The target is the GTP-binding protein LepA from Flavobacteriaceae.

Target sequence, possibly a single domain of the protein: MATKDMILNKLQILITQEFDSPEQAFAFFDEDGNGTLSKSEIKALLKKAEVSGFIRSIVANALIEGYSKDGNDNVSWEEFKAALDEIKDKD

Starting sequence of the 92-residue minibinder: NNVENGNFTPRQRRIKKRVVEIGMRAERLLKMVREIRRRAPPGSKRAQRKIRMLLRMIRRLARRARRIMLEELGASEEEVDEAIDFFTGELQ

In silico complex, binder last:
């Protein structure tokens, strides 16, 4: 199983076990309720999904680098969803 | 493990950012490979040459990222394999 598929599977398991939807999971980790996740909040979400410490950091940085607007180290729900959809569409 | 990731030094954070930049560059090149494969006529020698060139560039980037993770970040071989696979998939 490719690393991206493994991460998506772990996220899907987390959402299935603890939440009703990906949106609800995003909102839970969004401590400020401002509609975005910081790098640390992304790492917390990935940690809860049992993504390992090293790859967790790499993935969180890649999400911020590739999808964060204005370099503010935050990712909106729309950007997070787009990143996940892109990973699913690896072909 | 989780503790190891949470305790990166400022220098290691800068090196990690460089690794991510290299990985994302490799991923962009791989997207170009996929687009050429999708659009090119079957058996096109021009497309095959372009793909070979892009794959060589991707492999060079992956080797650089691998070296940095092993030598400067103290990552295990398994962690490095996961990270490289994250950016490039089947090219490991």
């Amino acid at each position: 199983m490719a690393t991206k598929d493994m991460i998506l599977n772990k996220l899907q398991i987390l959402i299935t076990q603890e939440f009703d939807s990906p949106e609800q999971a995003f909102a839970f980790f969004d401590e400020d309720g401002n509609g975005t996740l910081s790098k640390s909040e992304i790492k917390a979400l990935l940690k809860k999904a049992e993504v390992s410490g090293f790859i967790r950091s790499i993935v969180a940085n890649a999400l911020i680098e590739g999808y964060s607007k204005d370099g503010n180290d935050n990712v909106s729900w729309e950007e997070f969803k787009a990143a996940l959809d892109e990973i699913k569409d690896k072909d | 493990n989780n503790v190891e990731n949470g305790n990166f030094t400022p220098r290691q954070r800068r090196i990690k950012k460089r690794v991510v930049e290299i990985g994302m560059r490799a991923e962009r090149l791989l997207k170009m490979v996929r687009e050429i494969r999708r659009r090119a006529p079957p058996g096109s020698k021009r497309a095959q040459r372009k793909i070979r060139m892009l794959l060589r560039m991707i492999r060079r980037l992956a080797r650089r990222a691998r070296r940095i993770m092993l030598e400067e970040l103290g990552a295990s071989e398994e962690e490095v394999d996961e990270a490289i696979d994250f950016f490039t998939g089947e090219l490991q």

All structures and effects on binding described here are computed estimates, and none has been tested by experiment.

In trial 1, adding F8→S/K31→M to the binder should make binding weaker. In the parent sequence, loop residue F8 only grazes target S57, while K31 on helix 1 forms a salt bridge with target E86. The variant cannot be placed reliably on the target, so its contacts are unknown. Methionine has no charge with which to keep the salt bridge, a plausible cost, although loss of the aromatic ring at position 8 may also contribute.

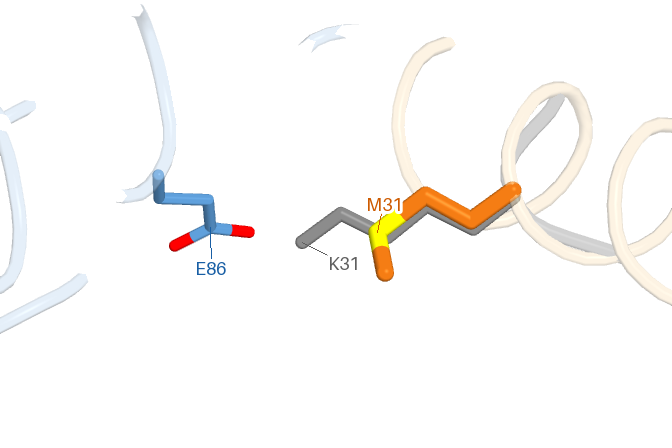
K31→M near target E86, overlaid on the parent pose, with the old side chain in gray, the new one in orange and target residues in blue. Here and below, any dashes link polar atoms that lie close in one sampled model; a bond that most other predictions lack is treated as absent in the text.

In trial 2, the E79→N variant is predicted to recognize the target less well than the parent sequence. E79, on binder helix 3, rests against target F54, and no dependable complex is obtained with asparagine. The shorter, neutral side chain might cover the ring less well in this background, but the contacts do not establish a cause.

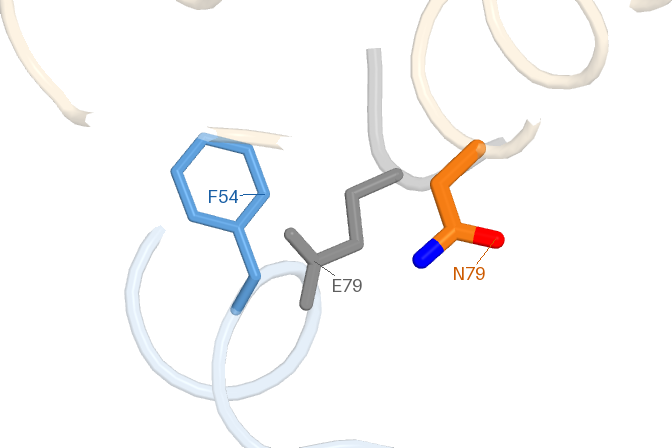
E79→N beside target F54, overlaid on the parent pose.

Trial 3 introduces E21→V/A83→S, and the computed consequence for complex formation is a loss. Binder E21, on helix 1, lies near the like charge of target E65, and A83, on helix 3, lightly brushes target F54 and I55. The variant has no well-defined binding mode. Any relief of charge repulsion may be outweighed by the low helix propensity of valine, or by a serine hydroxyl placed next to nonpolar target residues.

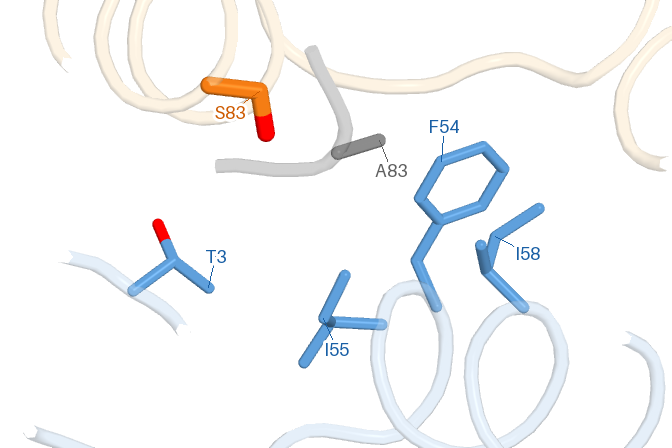
A83→S with target T3, F54, I55 and I58, overlaid on the parent pose.

In trial 4, there is reason to expect that K31→Y/R34→H makes binding weaker. Both positions lie on binder helix 1, where K31 pairs with target E86 and R34 lies against target K90 and D91. Replacing long cationic side chains with largely neutral rings probably suits this acidic stretch of the target poorly. The variant's placement is uncertain, however, and neither mutation can be blamed individually.

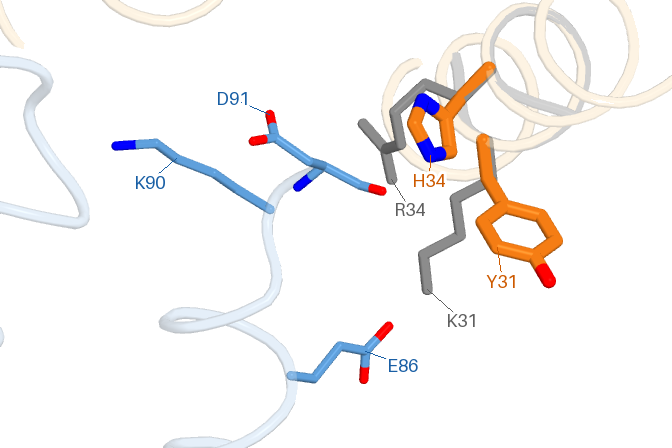
K31→Y/R34→H with target E86, K90 and D91, overlaid on the parent pose.

The trial 5 mutant, E21→D, is classified as roughly neutral for predicted affinity. Aspartate shortens the binder side chain but keeps a negative charge close to target E65, so the repulsion presumably persists. Elsewhere, binder F8 settles against target S57 and binder K16 against target N61, with no evident net benefit. The starting design remains the parent sequence.

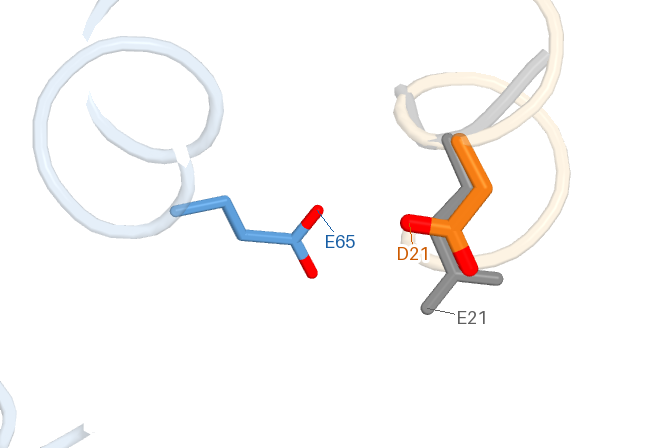
E21→D beside target E65.

Against the parent sequence, the F8→Y/F87→W variant of trial 6 loses on predicted affinity. Binder F8 makes only marginal contact with target S57, whereas F87, on helix 3, sits on target I58 and A62. Both replacements are aromatic, yet no reliable complex results. The larger indole may fit this nonpolar surface poorly, though an effect of the added tyrosine hydroxyl cannot be excluded.

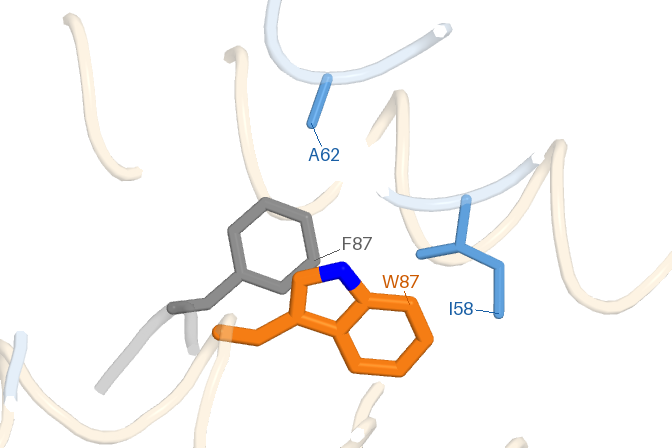
F87→W with target I58 and A62.

In trial 7, adding K16→L/E79→Y is expected to weaken binding. K16, on binder helix 1, hydrogen bonds to target S57 but lies close to the positive charge of target K43, and binder E79 contacts target F54. Leucine gives up both the hydrogen bond and the repulsion, while tyrosine adds a bulky ring at position 79. Without a trustworthy pose for the variant, this trial alone cannot show which change is costly.

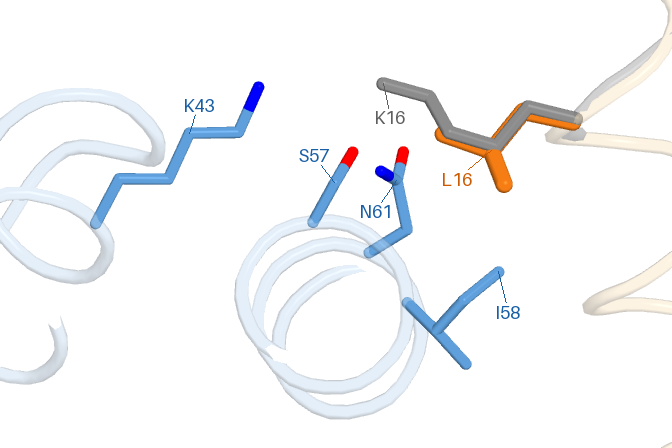
K16→L with target K43, S57, I58 and N61, overlaid on the parent pose.

In the K16→L/E82→M variant of trial 8, predicted recognition of the target is greatly improved over the parent sequence. Binder L16 trades the lysine's hydrogen bond for packing against target S57 and I58, and its charge conflict with target K43 is gone. On helix 3, M82 keeps the backbone hydrogen bond that E82 made to target T3 and adds contact with target I55. Binder F8 also closes onto target S57, while binder K17 comes near the like charge of target K39.

The gain plausibly comes from presenting nonpolar side chains in place of charges to the target's isoleucines, although neither mutation is isolated. Because K16→L also appears in trial 7, E79→Y becomes the likelier cause of that loss. K16→L/E82→M is carried forward as the new parent sequence.

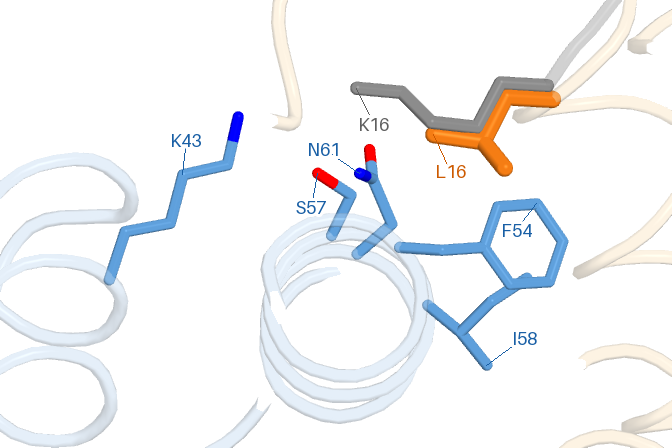
K16→L with target K43, F54, S57, I58 and N61.

Trial 9 introduces A75→L/D85→M, with a large computed loss in complex formation. Binder A75, in the loop before helix 3, lies against target F54. D85, on helix 3, contacts target T3 and hydrogen bonds to its backbone and side chain. Methionine cannot reproduce this carboxylate chemistry, and leucine may crowd the target ring. Either could explain why the variant finds no settled position.

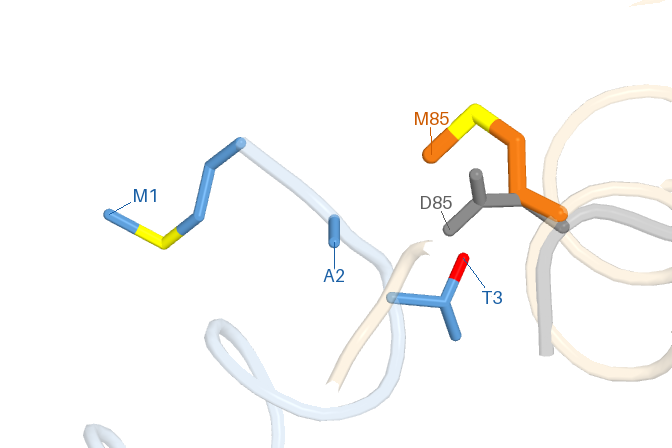
D85→M with target M1, A2 and T3, overlaid on the parent pose.

In trial 10, there is reason to expect that F86→L makes binding much weaker. F86 projects from binder helix 3 into a site formed by target T3, K4, I7, V59 and A62, and the leucine variant cannot be positioned with confidence. Since this is a lone mutation that preserves nonpolar character, hydrophobicity appears insufficient. The site probably needs the size and flat shape of the phenyl ring.

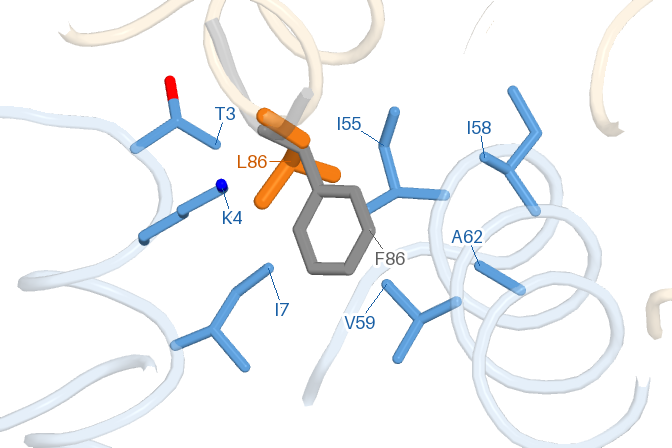
F86→L among target T3, K4, I7, I55, I58, V59 and A62.

The trial 11 mutant, K31→Y/D85→P, is classified as strongly reducing predicted affinity. It removes the groups that form the salt bridge to target E86 and the hydrogen bonds to target T3, and its bound geometry is unresolved. Proline may also distort binder helix 3. The result agrees with earlier losses involving these positions, each of which likewise includes a second mutation.

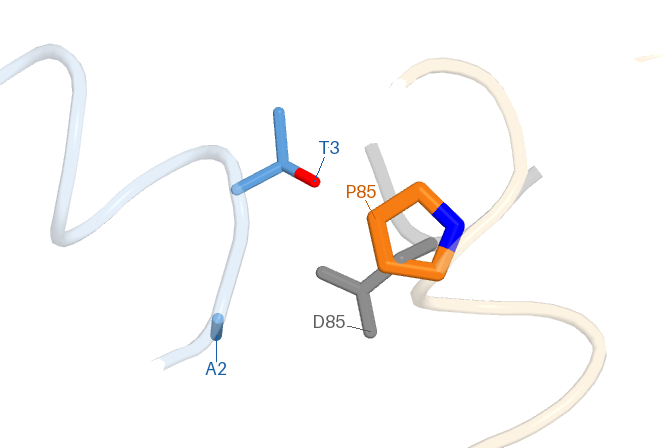
D85→P with target A2 and T3, overlaid on the parent pose.

Against the parent sequence, the E4→Y variant of trial 12 roughly ties on predicted affinity. This binder loop residue skims target G53 and F54 as glutamate, and tyrosine extends the same faint contact to target R56. Binder M82 gains contact with target M6, binder F87 loses target A62, and binder K17 moves away from target K39. Position 4 seems too peripheral to matter much, and the mutation is not retained.

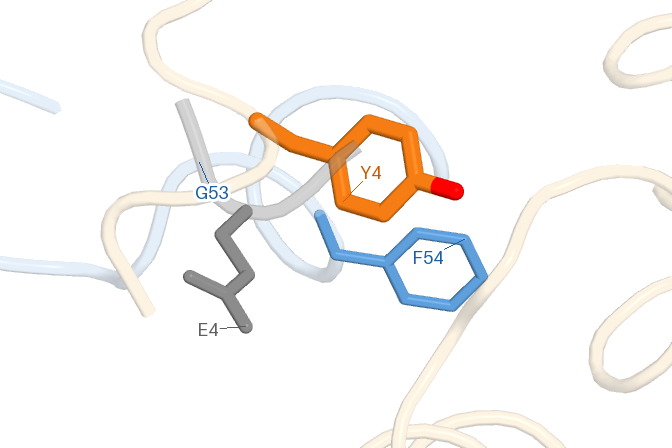
E4→Y near target G53 and F54.

In trial 13, adding F87→G to the binder should make binding far weaker. Glycine removes the side chain that covers target I58 and A62, and no credible bound arrangement remains. Its flexibility may also loosen helix 3. This single mutation shows that position 87 matters in its own right, and together with trial 6 it suggests that phenylalanine is close to the preferred size.

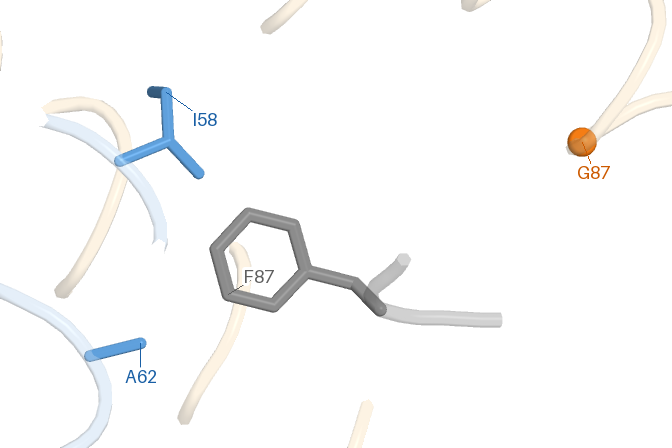
F87→G with target I58 and A62, overlaid on the parent pose.

In the A75→F/F86→I variant of trial 14, modeled recognition of the target is much poorer than in the parent sequence. A large ring replaces the binder methyl group next to target F54, and a β-branched side chain replaces the ring lodged among target I7, V59 and A62. The new contacts cannot be assigned. Given trial 10, loss of F86 could suffice, so the effect of bulk at position 75 remains open.

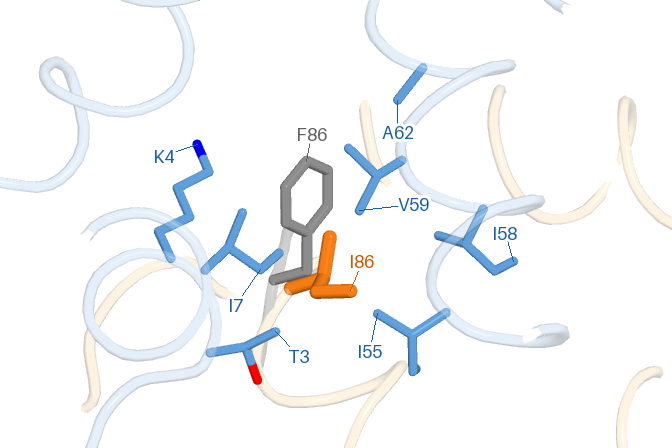
F86→I among target T3, K4, I7, I55, I58, V59 and A62, overlaid on the parent pose.

Trial 15 introduces E27→W, and the computed consequence for complex formation is a gain. E27, on binder helix 1, forms a salt bridge with target K4, whereas tryptophan lies against target E86. Binder F87 also loses its contact with target A62. The salt bridge thus appears dispensable, and the benefit may come from the broad indole surface, from removing a negative charge near target E86, or both. E27→W joins the parent sequence.

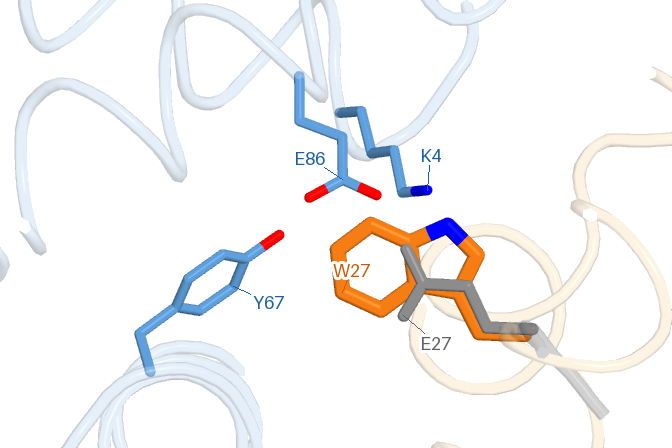
E27→W with target K4, Y67 and E86.

In trial 16, D85→H/F86→N is expected to make binding much weaker. In the parent sequence, D85 hydrogen bonds to target T3, while F86 contacts target T3, K4, I7, I58, V59 and A62 and makes a backbone hydrogen bond to that lysine. The variant yields no convincing complex. A small polar amide is probably a poor occupant of the phenylalanine site, and histidine may disturb the adjacent hydrogen bonds as well.

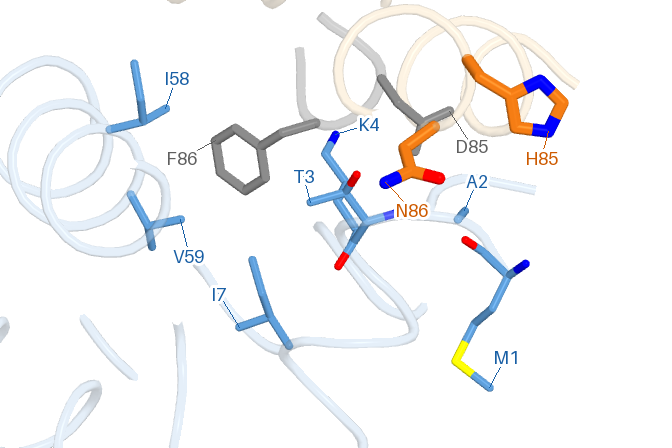
D85→H/F86→N with target M1, A2, T3, K4, I7, I58 and V59, overlaid on the parent pose.

The trial 17 mutant, L16→I, is classified as about neutral for predicted affinity. Binder L16 touches target S57 and I58, whereas isoleucine keeps only the serine contact, and binder A83 also withdraws from target I58. That these losses cost so little suggests that an uncharged, aliphatic residue at position 16 matters more than its exact fit. Leucine is retained.

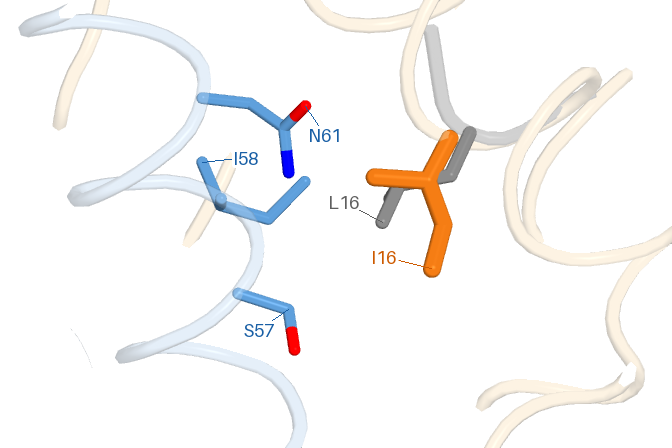
L16→I with target S57, I58 and N61.

Against the parent sequence, the E21→R/E35→R variant of trial 18 wins on predicted affinity. On binder helix 1, R21 lies along target E65, which the glutamate had faced with a like charge, although no salt bridge is seen. Position 35, on the same helix, has no persistent target contact before or after. Charge reversal at position 21 is the more direct explanation, but R35 could contribute through longer-range electrostatics. Both mutations are carried forward.

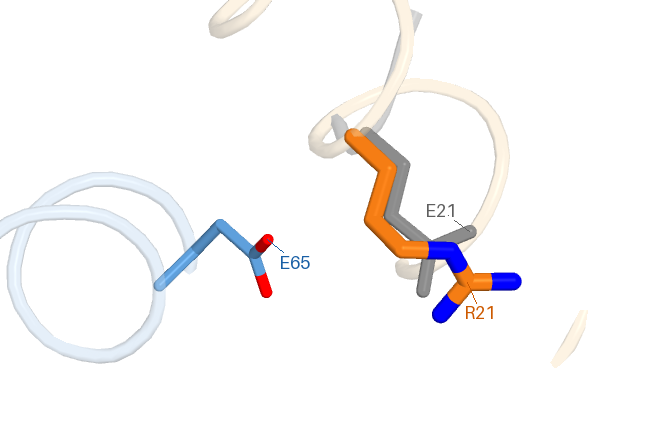
E21→R beside target E65.

In trial 19, adding W27→R/E79→N should leave binding about the same. Binder W27 rests on target K4 and E86, whereas arginine only grazes target E86 and I87. N79 preserves the contact of E79 with target F54. Elsewhere, binder E4 gains a main-chain hydrogen bond with target F54, binder R34 approaches the like charge of target K4, and binder F86 loses its backbone hydrogen bond to that lysine.

Tolerance of arginine suggests that the gain in trial 15 owes something to removing the acid. E79→N, unfavorable in trial 2, may be accommodated by the improved interface or offset by its partner mutation. The parent sequence is unchanged.

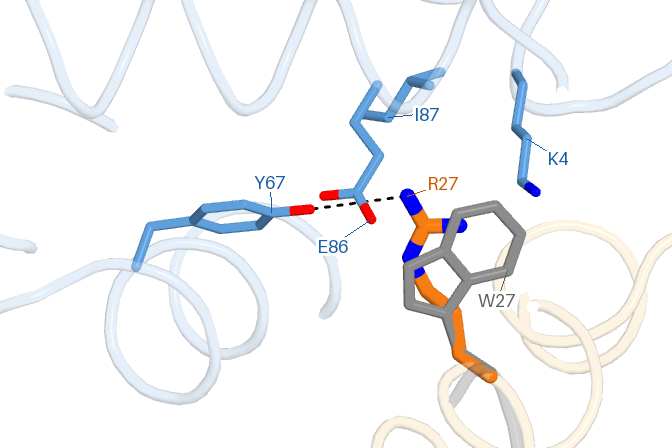
W27→R with target K4, Y67, E86 and I87.

The best design overall carries K16→L/E21→R/E27→W/E35→R/E82→M. Its interface is modeled with confidence, and it is predicted to bind far better than the starting design.

Final sequence: NNVENGNFTPRQRRILKRVVRIGMRAWRLLKMVRRIRRRAPPGSKRAQRKIRMLLRMIRRLARRARRIMLEELGASEEEVDMAIDFFTGELQ

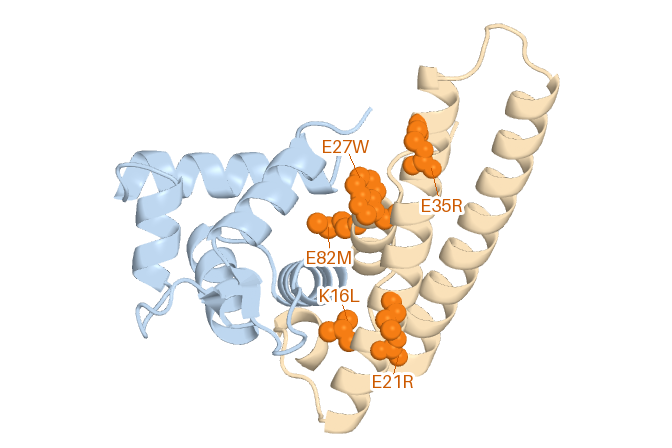
The final complex, with the target in pale blue, the binder in pale orange and side chains that differ from the starting design as orange spheres.

The predictions favor a binder that covers the target's nonpolar surface around I7, I55, I58, V59 and A62. The clearest requirements are phenylalanines at binder positions 86 and 87, where leucine at the former or glycine at the latter is enough to cause a large predicted loss. Beside them, leucine or isoleucine at position 16 together with methionine at 82 is favored over charged residues. On the less direct evidence of paired mutations, binder D85 is best kept for its hydrogen bonds to target T3, and binder K31 for its salt bridge to target E86.

Along binder helix 1, the predictions disfavor acidic residues facing target E65 and E86. They support arginine at position 21, tested together with arginine at 35, and tryptophan or possibly arginine at 27. Around target F54, the safest choices are alanine at binder positions 75 and 83 and glutamate at 79. Larger side chains at 75, 79 or 87 appear only in variants with weaker predicted binding and are best avoided, although none is tested alone.